# Editing an antibody against a Buchnera nucleoid-associated protein

The starting design is an antibody Fv that sits against the strands and adjoining loops of BTSPAZIEG_0323, a nucleoid-associated protein from Buchnera aphidicola. All structures and binding effects here are computed predictions, with no experimental measurements behind them.

Target: MFTKENFEKLLNQAQNMQKNMEKIRTQVKNIVVKGESGAGLVKVYLNGLYHCQKIKIDNTLFNITDKKVTIDLIIAAFNQAIQKILETQTKNIIKK

Starting design: VH: QVQLQESGPGLVKPSGTLSLTCAVSGGSINGKYNWTWVRQPPGRGLEWIGEIRGLVRTNYNPSLKSRVTISVDQSKSQFSLKLTSVTAADTAVYYCLRNFFPDIAWGQGTLVTVSS VL: DIQLTQSPSSLSASVGDRVTITCRASQSIYSFLNWYQQKPGKAPKFLIFSASLLQSGVPSRFSGGGSGTDFTLTISSLQPEDFATYYCQQDFDDIWTFGQGTKVEIK

Predicted complex (target, then binder):
Amino acid sequence: MFTKENFEKLLNQAQNMQKNMEKIRTQVKNIVVKGESGAGLVKVYLNGLYHCQKIKIDNTLFNITDKKVTIDLIIAAFNQAIQKILETQTKNIIKK
Amino acid sequence: QVQLQESGPGLVKPSGTLSLTCAVSGGSINGKYNWTWVRQPPGRGLEWIGEIRGLVRTNYNPSLKSRVTISVDQSKSQFSLKLTSVTAADTAVYYCLRNFFPDIAWGQGTLVTVSS
Amino acid sequence: DIQLTQSPSSLSASVGDRVTITCRASQSIYSFLNWYQQKPGKAPKFLIFSASLLQSGVPSRFSGGGSGTDFTLTISSLQPEDFATYYCQQDFDDIWTFGQGTKVEIK
Repeated sequence: MFTKENFEKLLNQAQNMQKNMEKIRTQVKNIVVKGESGAGLVKVYLNGLYHCQKIKIDNTLFNITDKKVTIDLIIAAFNQAIQKILETQTKNIIKK
Repeated sequence: QVQLQESGPGLVKPSGTLSLTCAVSGGSINGKYNWTWVRQPPGRGLEWIGEIRGLVRTNYNPSLKSRVTISVDQSKSQFSLKLTSVTAADTAVYYCLRNFFPDIAWGQGTLVTVSS
Repeated sequence: DIQLTQSPSSLSASVGDRVTITCRASQSIYSFLNWYQQKPGKAPKFLIFSASLLQSGVPSRFSGGGSGTDFTLTISSLQPEDFATYYCQQDFDDIWTFGQGTKVEIK
């Protein structure tokens, strides 16, 4: 049965859910993780929405003739950053 | 559970070399971790000295870099700090750390005094 | 070199008080700010990482906030065991920097 009070209650609940989701998205966006490879030769910085904020590559990698080493290190740094985001998000869900 | 214990002479003469060893037990020294030194002068704040990463790459506090050497001896499960040309300003409690962020294990700390 | 400035340098408070400590970075460090608690004669205890995430076993009365350059540590209801010195620390770049510390004392 639709009453005016029941409809207004559902609307308020939906609006509060939307505000909470935006708060969570902002919090996740503001947390940045660092993925590293090659003992720090490559660093990748991703936020919790997986947006890349920064990449640092050691200058010594630009002098290597085999570019596959550098590409592999970049891939590994990205994958470590992604894994850290997943672990952080999993811990927050479980610990709630 | 990993435990870290600093050791070395508690007194060093000015212009000498401060040498400390961190013994690691309940775990192994490997390339997964950054092996770190931090110090704290009495009544003062904390200062990062440096670390060895992946057992191959050292990274030092720029203000100390010319005087610092950090090294590893895997066979003894130890890593070490050397700080040369010490002065009274190097008097501090020295901590060794095992760092796999956010998992950081701290040593107990050892006081080293630089005095005649 | 990234510098961290804590405010205040010391404060006096009573059990049950809400305490807020600030840490300001000389440049943006995103969320790469950590908080430590240290009691006399002891190694620092790791409280908060990534600006706002509590370490395992840390009481929920501790919370961290901020990003970029301005960060806070809040203790919602101060307990007797919380009287200590608190340090912020950054790990954004290749080196660590610590704030100068904030001593929280019994009023």

Numbering runs sequentially along each chain, without an antibody numbering scheme.

Light-chain Tyr30, Phe32 and Phe92 cover a patch around target Val32 and Tyr45. Light-chain Ser31, Asp91 and Phe92 supply hydrogen bonds, while light-chain Asp94 pairs with target Lys43. The heavy chain contributes mainly through Arg57, which reaches target Ala39, Leu41 and Asp58.

Each variant is built from and compared with the template, meaning the best design so far.

## Light-chain tyrosine 30 to tryptophan and leucine 53 to phenylalanine

Both edits enlarge side chains: Tyr30 rests against target Val32 and Gln53, and Leu53 against target Ile31. Predicted affinity is lower.

Those contacts survive, with Trp30 adding target Tyr45 and Lys54 and Phe53 adding target Thr88. The contacts do not explain the decline, a reminder that touching more need not help.

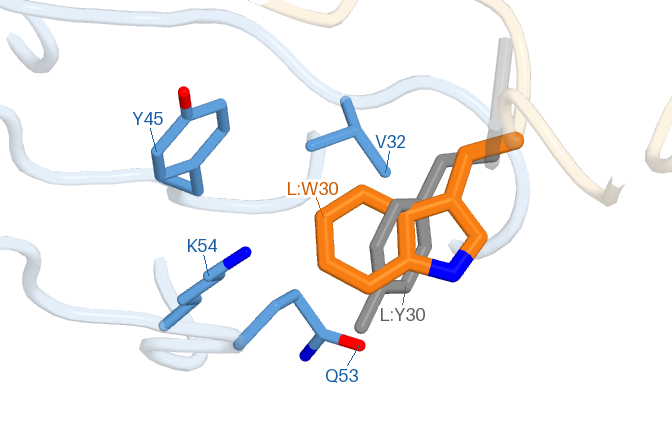
Light-chain tyrosine 30 (gray) to tryptophan (orange), beside target Val32, Tyr45, Gln53 and Lys54 (blue). The close-ups each come from a single predicted structure, whose polar contacts are dashed; a bond that most other predictions lack is treated as absent in the text.

## Light-chain serine 31 to tryptophan and serine 52 to glutamine

Ser31 hydrogen-bonds to the backbone of target Val32, whereas Ser52 only grazes target Ile31. Replacing them is expected to reduce affinity sharply.

The variant cannot be placed reliably on the target. Tryptophan may be too bulky where a small hydroxyl meets the backbone, although glutamine could contribute.

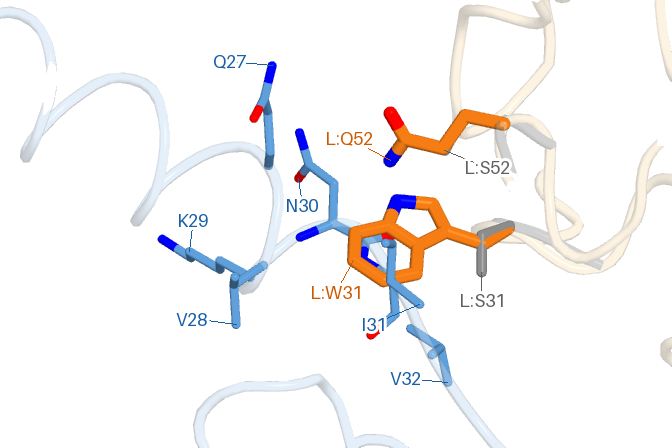
Light-chain serine 31 to tryptophan and serine 52 to glutamine, overlaid near target Ile31 and Val32.

## Heavy-chain arginine 57 to asparagine and light-chain tyrosine 30 to threonine

Arg57 hydrogen-bonds to the target's Ala39 backbone, lies against Ala39 and Leu41, and forms a salt bridge with Asp58. Tyr30 covers target Val32 and Gln53. Shortening both gives a far poorer predicted binder.

No dependable pose emerges. Asparagine lacks arginine's charge and reach, and threonine has no ring, so both sites plausibly suffer.

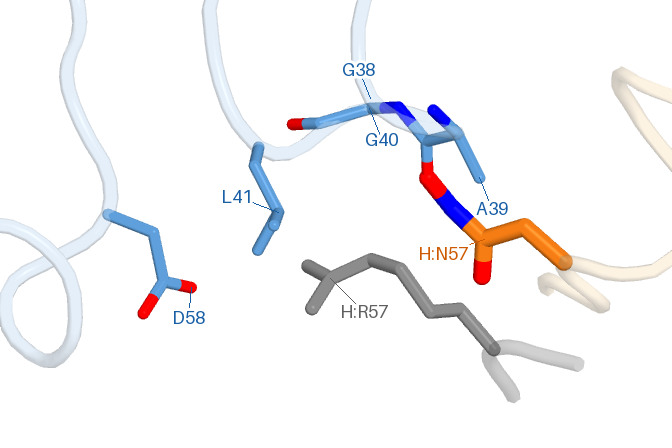
Heavy-chain arginine 57 to asparagine, near target Ala39, Leu41 and Asp58.

## Heavy-chain arginine 57 to tyrosine and light-chain serine 31 to histidine

Rings replace the side chains that bond to the target backbone at Ala39 and Val32. Predicted affinity is much lower.

The binding geometry becomes uncertain, perhaps because rigid rings cannot reproduce those bonds and tyrosine cannot form a salt bridge with target Asp58.

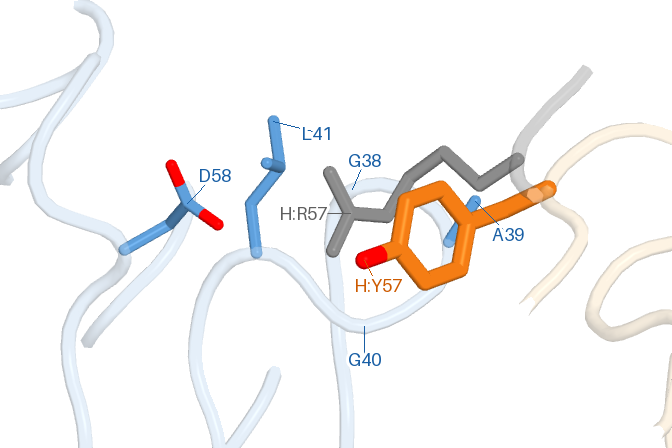
Heavy-chain arginine 57 to tyrosine, near target Ala39, Leu41 and Asp58.

## Heavy-chain arginine 53 to lysine and light-chain isoleucine 95 to valine

Arg53 brushes target Ala39 and Gly40, while Ile95 makes no lasting target contact. These conservative edits are expected to enhance affinity, and the variant becomes the template.

Lys53 forms a salt bridge with target Glu36 and rests on Ala39. Light-chain Asp93, itself unedited, gains salt bridges to target Lys43 and Lys56. Better charge pairing is the likely reason, though valine may help by adjusting the loop that carries Asp93.

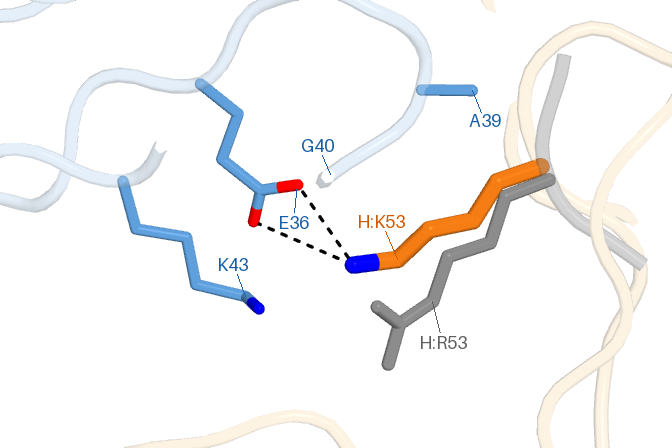
Heavy-chain arginine 53 to lysine, among target Glu36, Ala39, Gly40 and Lys43.

## Light-chain tyrosine 30 to proline and serine 31 to aspartate

Tyr30 lies over target Val32 and Gln53, beside Ser31's hydrogen bond to the target backbone. This variant is a much poorer predicted binder.

Its placement is unresolved. Proline may distort the loop, and charged aspartate cannot donate a hydrogen bond as serine can.

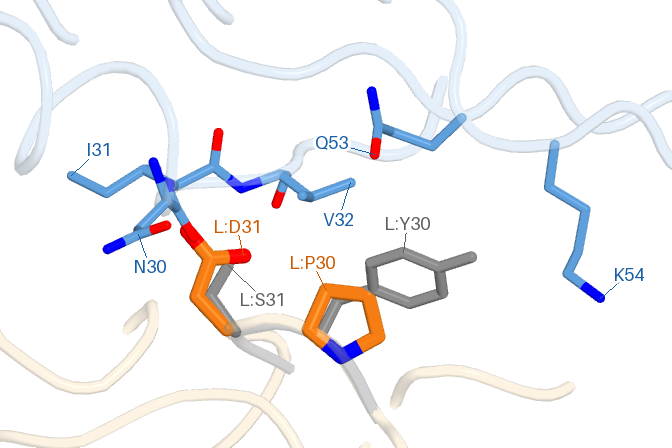
Light-chain tyrosine 30 to proline and serine 31 to aspartate, overlaid near target Val32 and Gln53.

## Heavy-chain lysine 53 to arginine and light-chain phenylalanine 92 to tyrosine

Lys53 pairs with target Glu36. Phe92 leans on target Tyr45 and Lys54 and makes backbone hydrogen bonds with Lys34 and Tyr45. With both edits, predicted affinity is lower.

Tyr92 trades packing against Lys54 for a hydrogen bond. Arg53 loses the salt bridge and sits near target Lys43, whose pairing with light-chain Asp93 also disappears. Repulsion between positive charges may contribute.

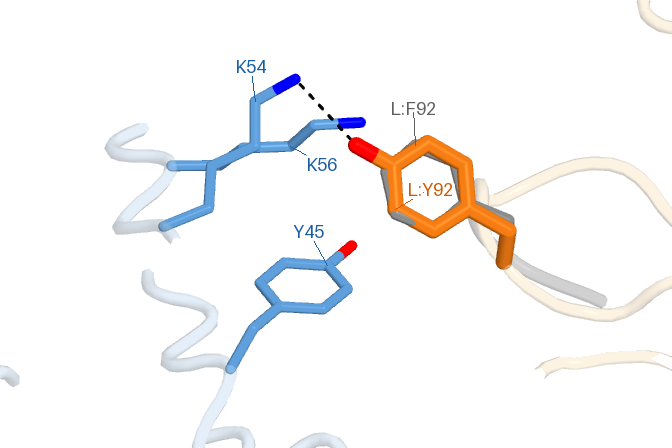
Light-chain phenylalanine 92 to tyrosine, beside target Tyr45, Lys54 and Lys56.

## Heavy-chain arginine 57 to tryptophan and light-chain aspartate 91 to glutamate

Arg57 engages target Ala39, Leu41 and Asp58, and Asp91 makes a backbone hydrogen bond with target Lys34. The pair of edits is expected to reduce affinity.

Glu91 keeps its bond. Trp57 keeps the packing but loses the hydrogen bond and salt bridge, and light-chain Asp93 loses contacts too. These losses apparently outweigh new packing of heavy-chain Phe100 against target Gln80 and Lys84.

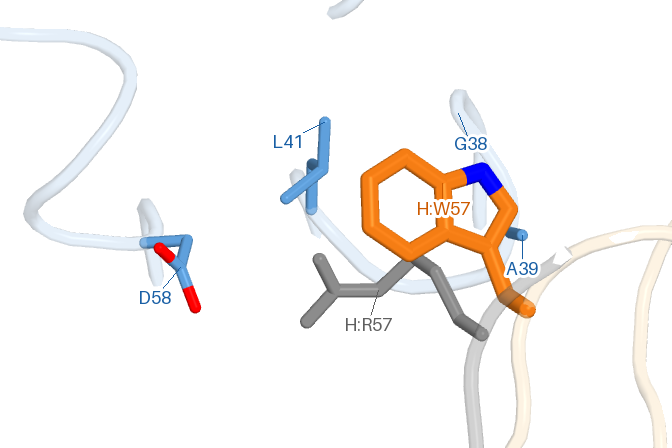
Heavy-chain arginine 57 to tryptophan, near target Ala39, Leu41 and Asp58.

## Heavy-chain lysine 53 to arginine and light-chain aspartate 91 to asparagine

In the template, Lys53 meets target Glu36 and Ala39, and Asp91 bonds to target Lys34. The result is a poorer predicted binder.

Asn91 retains the backbone bond, though light-chain Leu54, Phe92 and Asp93 lose contacts. Arg53 keeps the Glu36 salt bridge this time but again approaches target Lys43. That shared proximity suggests lysine fits better, although neither reversal tests arginine alone.

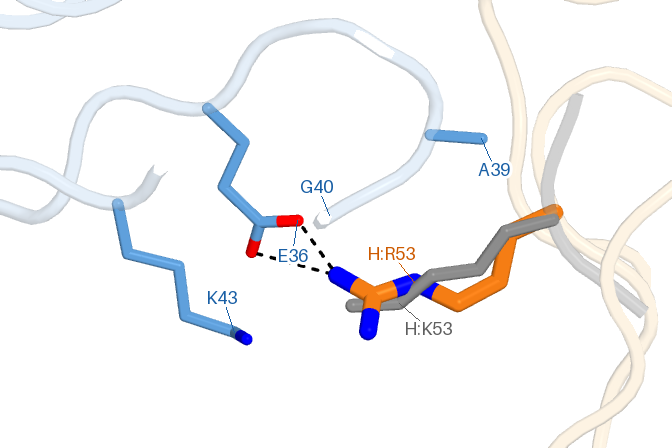
Heavy-chain lysine 53 to arginine, among target Glu36, Ala39, Gly40 and Lys43.

## Light-chain serine 31 to lysine and phenylalanine 49 to leucine

Ser31 holds the backbone of target Val32, while the framework residue Phe49 scarcely reaches target Lys91. Predicted affinity is far lower.

No convincing pose is found. Lysine is probably too long to reproduce serine's bond, and shrinking Phe49 could also unsettle the antibody's own packing.

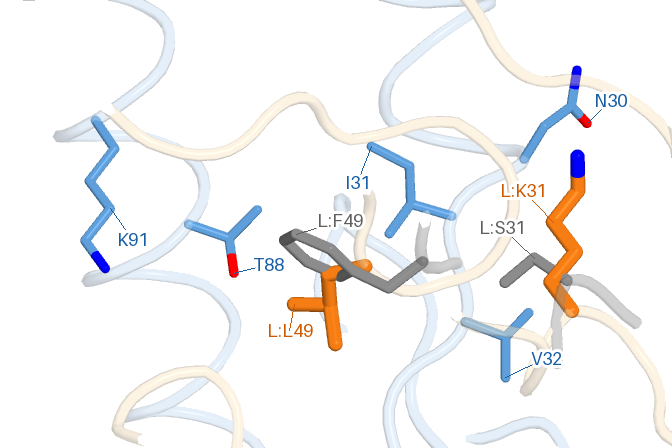
Light-chain serine 31 to lysine and phenylalanine 49 to leucine, near target Val32, Thr88 and Lys91.

## Light-chain phenylalanine 32 to tyrosine and leucine 53 to methionine

Phe32 nestles among target Val32, Val33, Lys34 and Tyr45, and Leu53 touches target Ile31. These edits are expected to reduce affinity greatly.

The complex is too uncertain to show new contacts. One possibility is that position 32 has no room for an added hydroxyl, though flexible methionine may share responsibility.

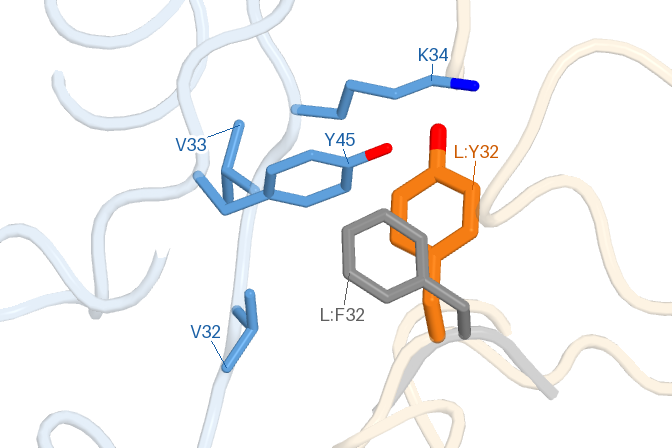
Light-chain phenylalanine 32 to tyrosine, among target Val32, Val33, Lys34 and Tyr45.

## Heavy-chain proline 102 to lysine and light-chain phenylalanine 32 to leucine

Pro102 has no consistent target contact, while Phe32 occupies the patch formed by target Val32, Val33, Lys34 and Tyr45. Predicted affinity is higher, and both edits enter the template.

Leu32 keeps that packing except at Val32, and Lys102 merely skims target Glu87. Nearby, heavy-chain Phe100 gains target Gln80 and Lys84, and heavy-chain Phe101 gains target Val33. The smaller leucine, the removal of proline's constraint, or both may let this heavy-chain loop settle against the target.

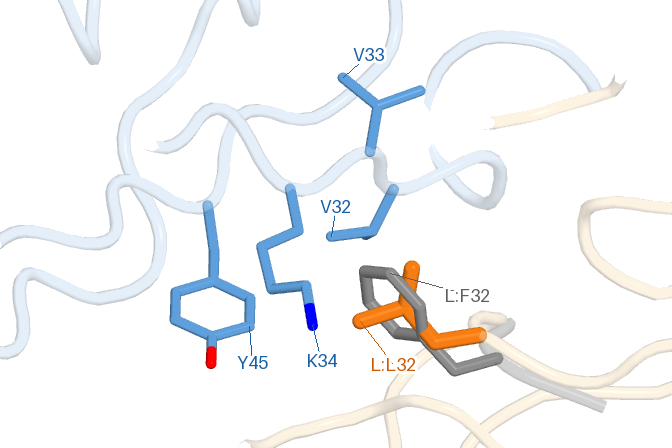
Light-chain phenylalanine 32 to leucine, among target Val32, Val33, Lys34 and Tyr45.

## Light-chain tyrosine 30 to leucine and aspartate 93 to glutamate

Tyr30 now spans target Val32, Tyr45, Gln53 and Lys54, and Asp93 pairs with target Lys43 and Lys56. Predicted affinity is essentially unchanged, so the template stays.

Leu30 retains target Val32 and Tyr45, while Glu93 keeps the Lys56 salt bridge and a backbone bond to Lys34. These may be the contacts that matter most, unless the edits offset each other.

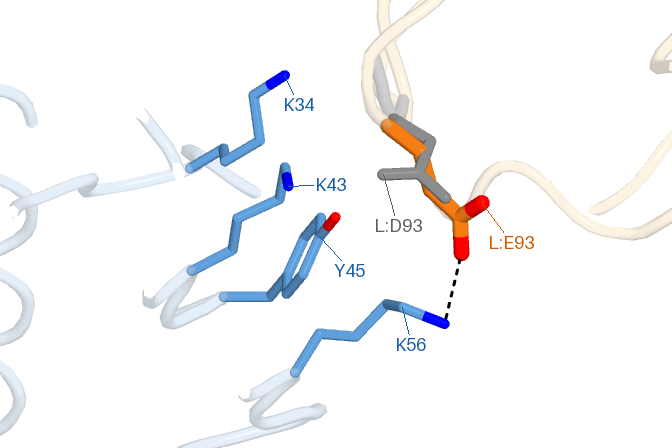
Light-chain aspartate 93 to glutamate, near target Lys34, Lys43, Tyr45 and Lys56.

## Light-chain tyrosine 30 to glutamate and serine 31 to isoleucine

Both old residues meet target Val32, Tyr30 by packing and Ser31 by hydrogen bonding. Exchanging them yields a far poorer predicted binder.

No trustworthy placement results. Isoleucine has no hydroxyl to offer, and glutamate probably suits the partly nonpolar patch poorly.

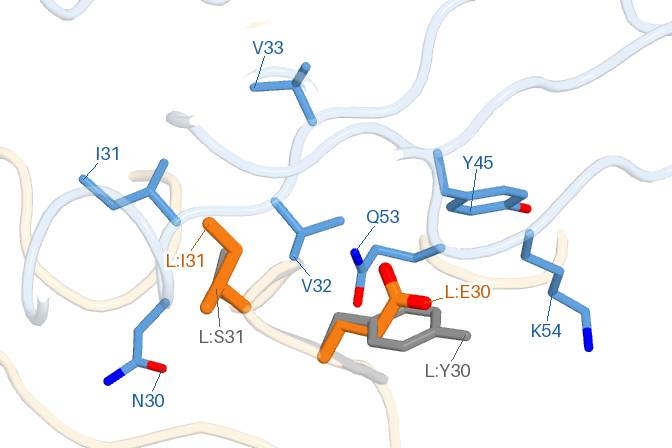
Light-chain tyrosine 30 to glutamate and serine 31 to isoleucine, overlaid near target Val32 and Tyr45.

## Light-chain aspartate 91 to tryptophan and aspartate 93 to tyrosine

Both aspartates make backbone hydrogen bonds with target Lys34, and Asp93 also pairs with target Lys43 and Lys56. With aromatic replacements, predicted affinity is much lower.

The antibody adopts a different pose, with Trp91 against target Gly38, Val69 and Leu73, and Tyr93 against target Gln80. Added bulk and lost negative charge likely disfavor the original lysine-rich site.

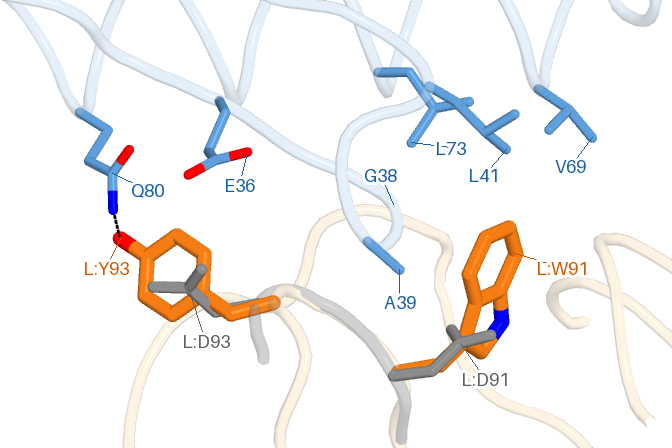
Light-chain aspartate 91 to tryptophan and aspartate 93 to tyrosine, overlaid near target Gly38, Val69, Leu73 and Gln80.

## The final design and what the target favors

The best design carries heavy-chain arginine 53 to lysine and proline 102 to lysine, with light-chain phenylalanine 32 to leucine and isoleucine 95 to valine. It is a far better predicted binder than the start, with a confidently modelled interface.

Final design: VH: QVQLQESGPGLVKPSGTLSLTCAVSGGSINGKYNWTWVRQPPGRGLEWIGEIKGLVRTNYNPSLKSRVTISVDQSKSQFSLKLTSVTAADTAVYYCLRNFFKDIAWGQGTLVTVSS VL: DIQLTQSPSSLSASVGDRVTITCRASQSIYSLLNWYQQKPGKAPKFLIFSASLLQSGVPSRFSGGGSGTDFTLTISSLQPEDFATYYCQQDFDDVWTFGQGTKVEIK

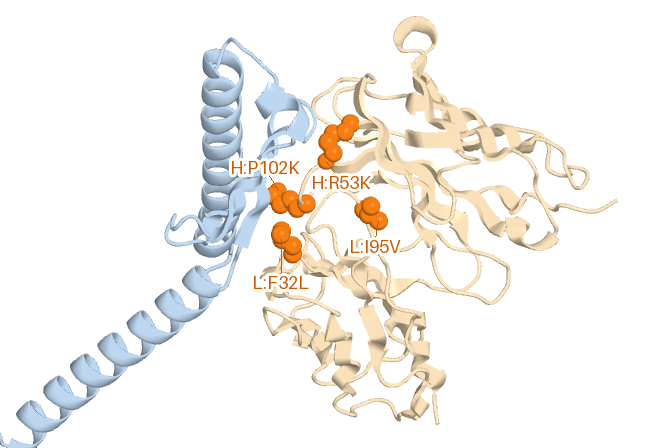
The final complex, with the target pale blue, the binder pale orange and the edited side chains as orange spheres.

On the heavy chain, the predictions favor specific positive residues: Arg57 for target Asp58 and the Ala39 backbone, and Lys53 for target Glu36. Heavy-chain Phe100 and Phe101 add aromatic packing against the helix around target Lys84.

On the light chain, they favor a small hydroxyl at 31, hydrophobic packing at 30, 32 and 92, and acidic residues at 93 and 94 facing the target's lysines. Leucine appears sufficient at 30 and 32.

They argue against replacing light-chain Ser31 or heavy-chain Arg57, enlarging light-chain position 32, or putting aromatics at light-chain 91 and 93. Because every edit comes paired with another, these preferences remain inferences, best supported where several different replacements agree.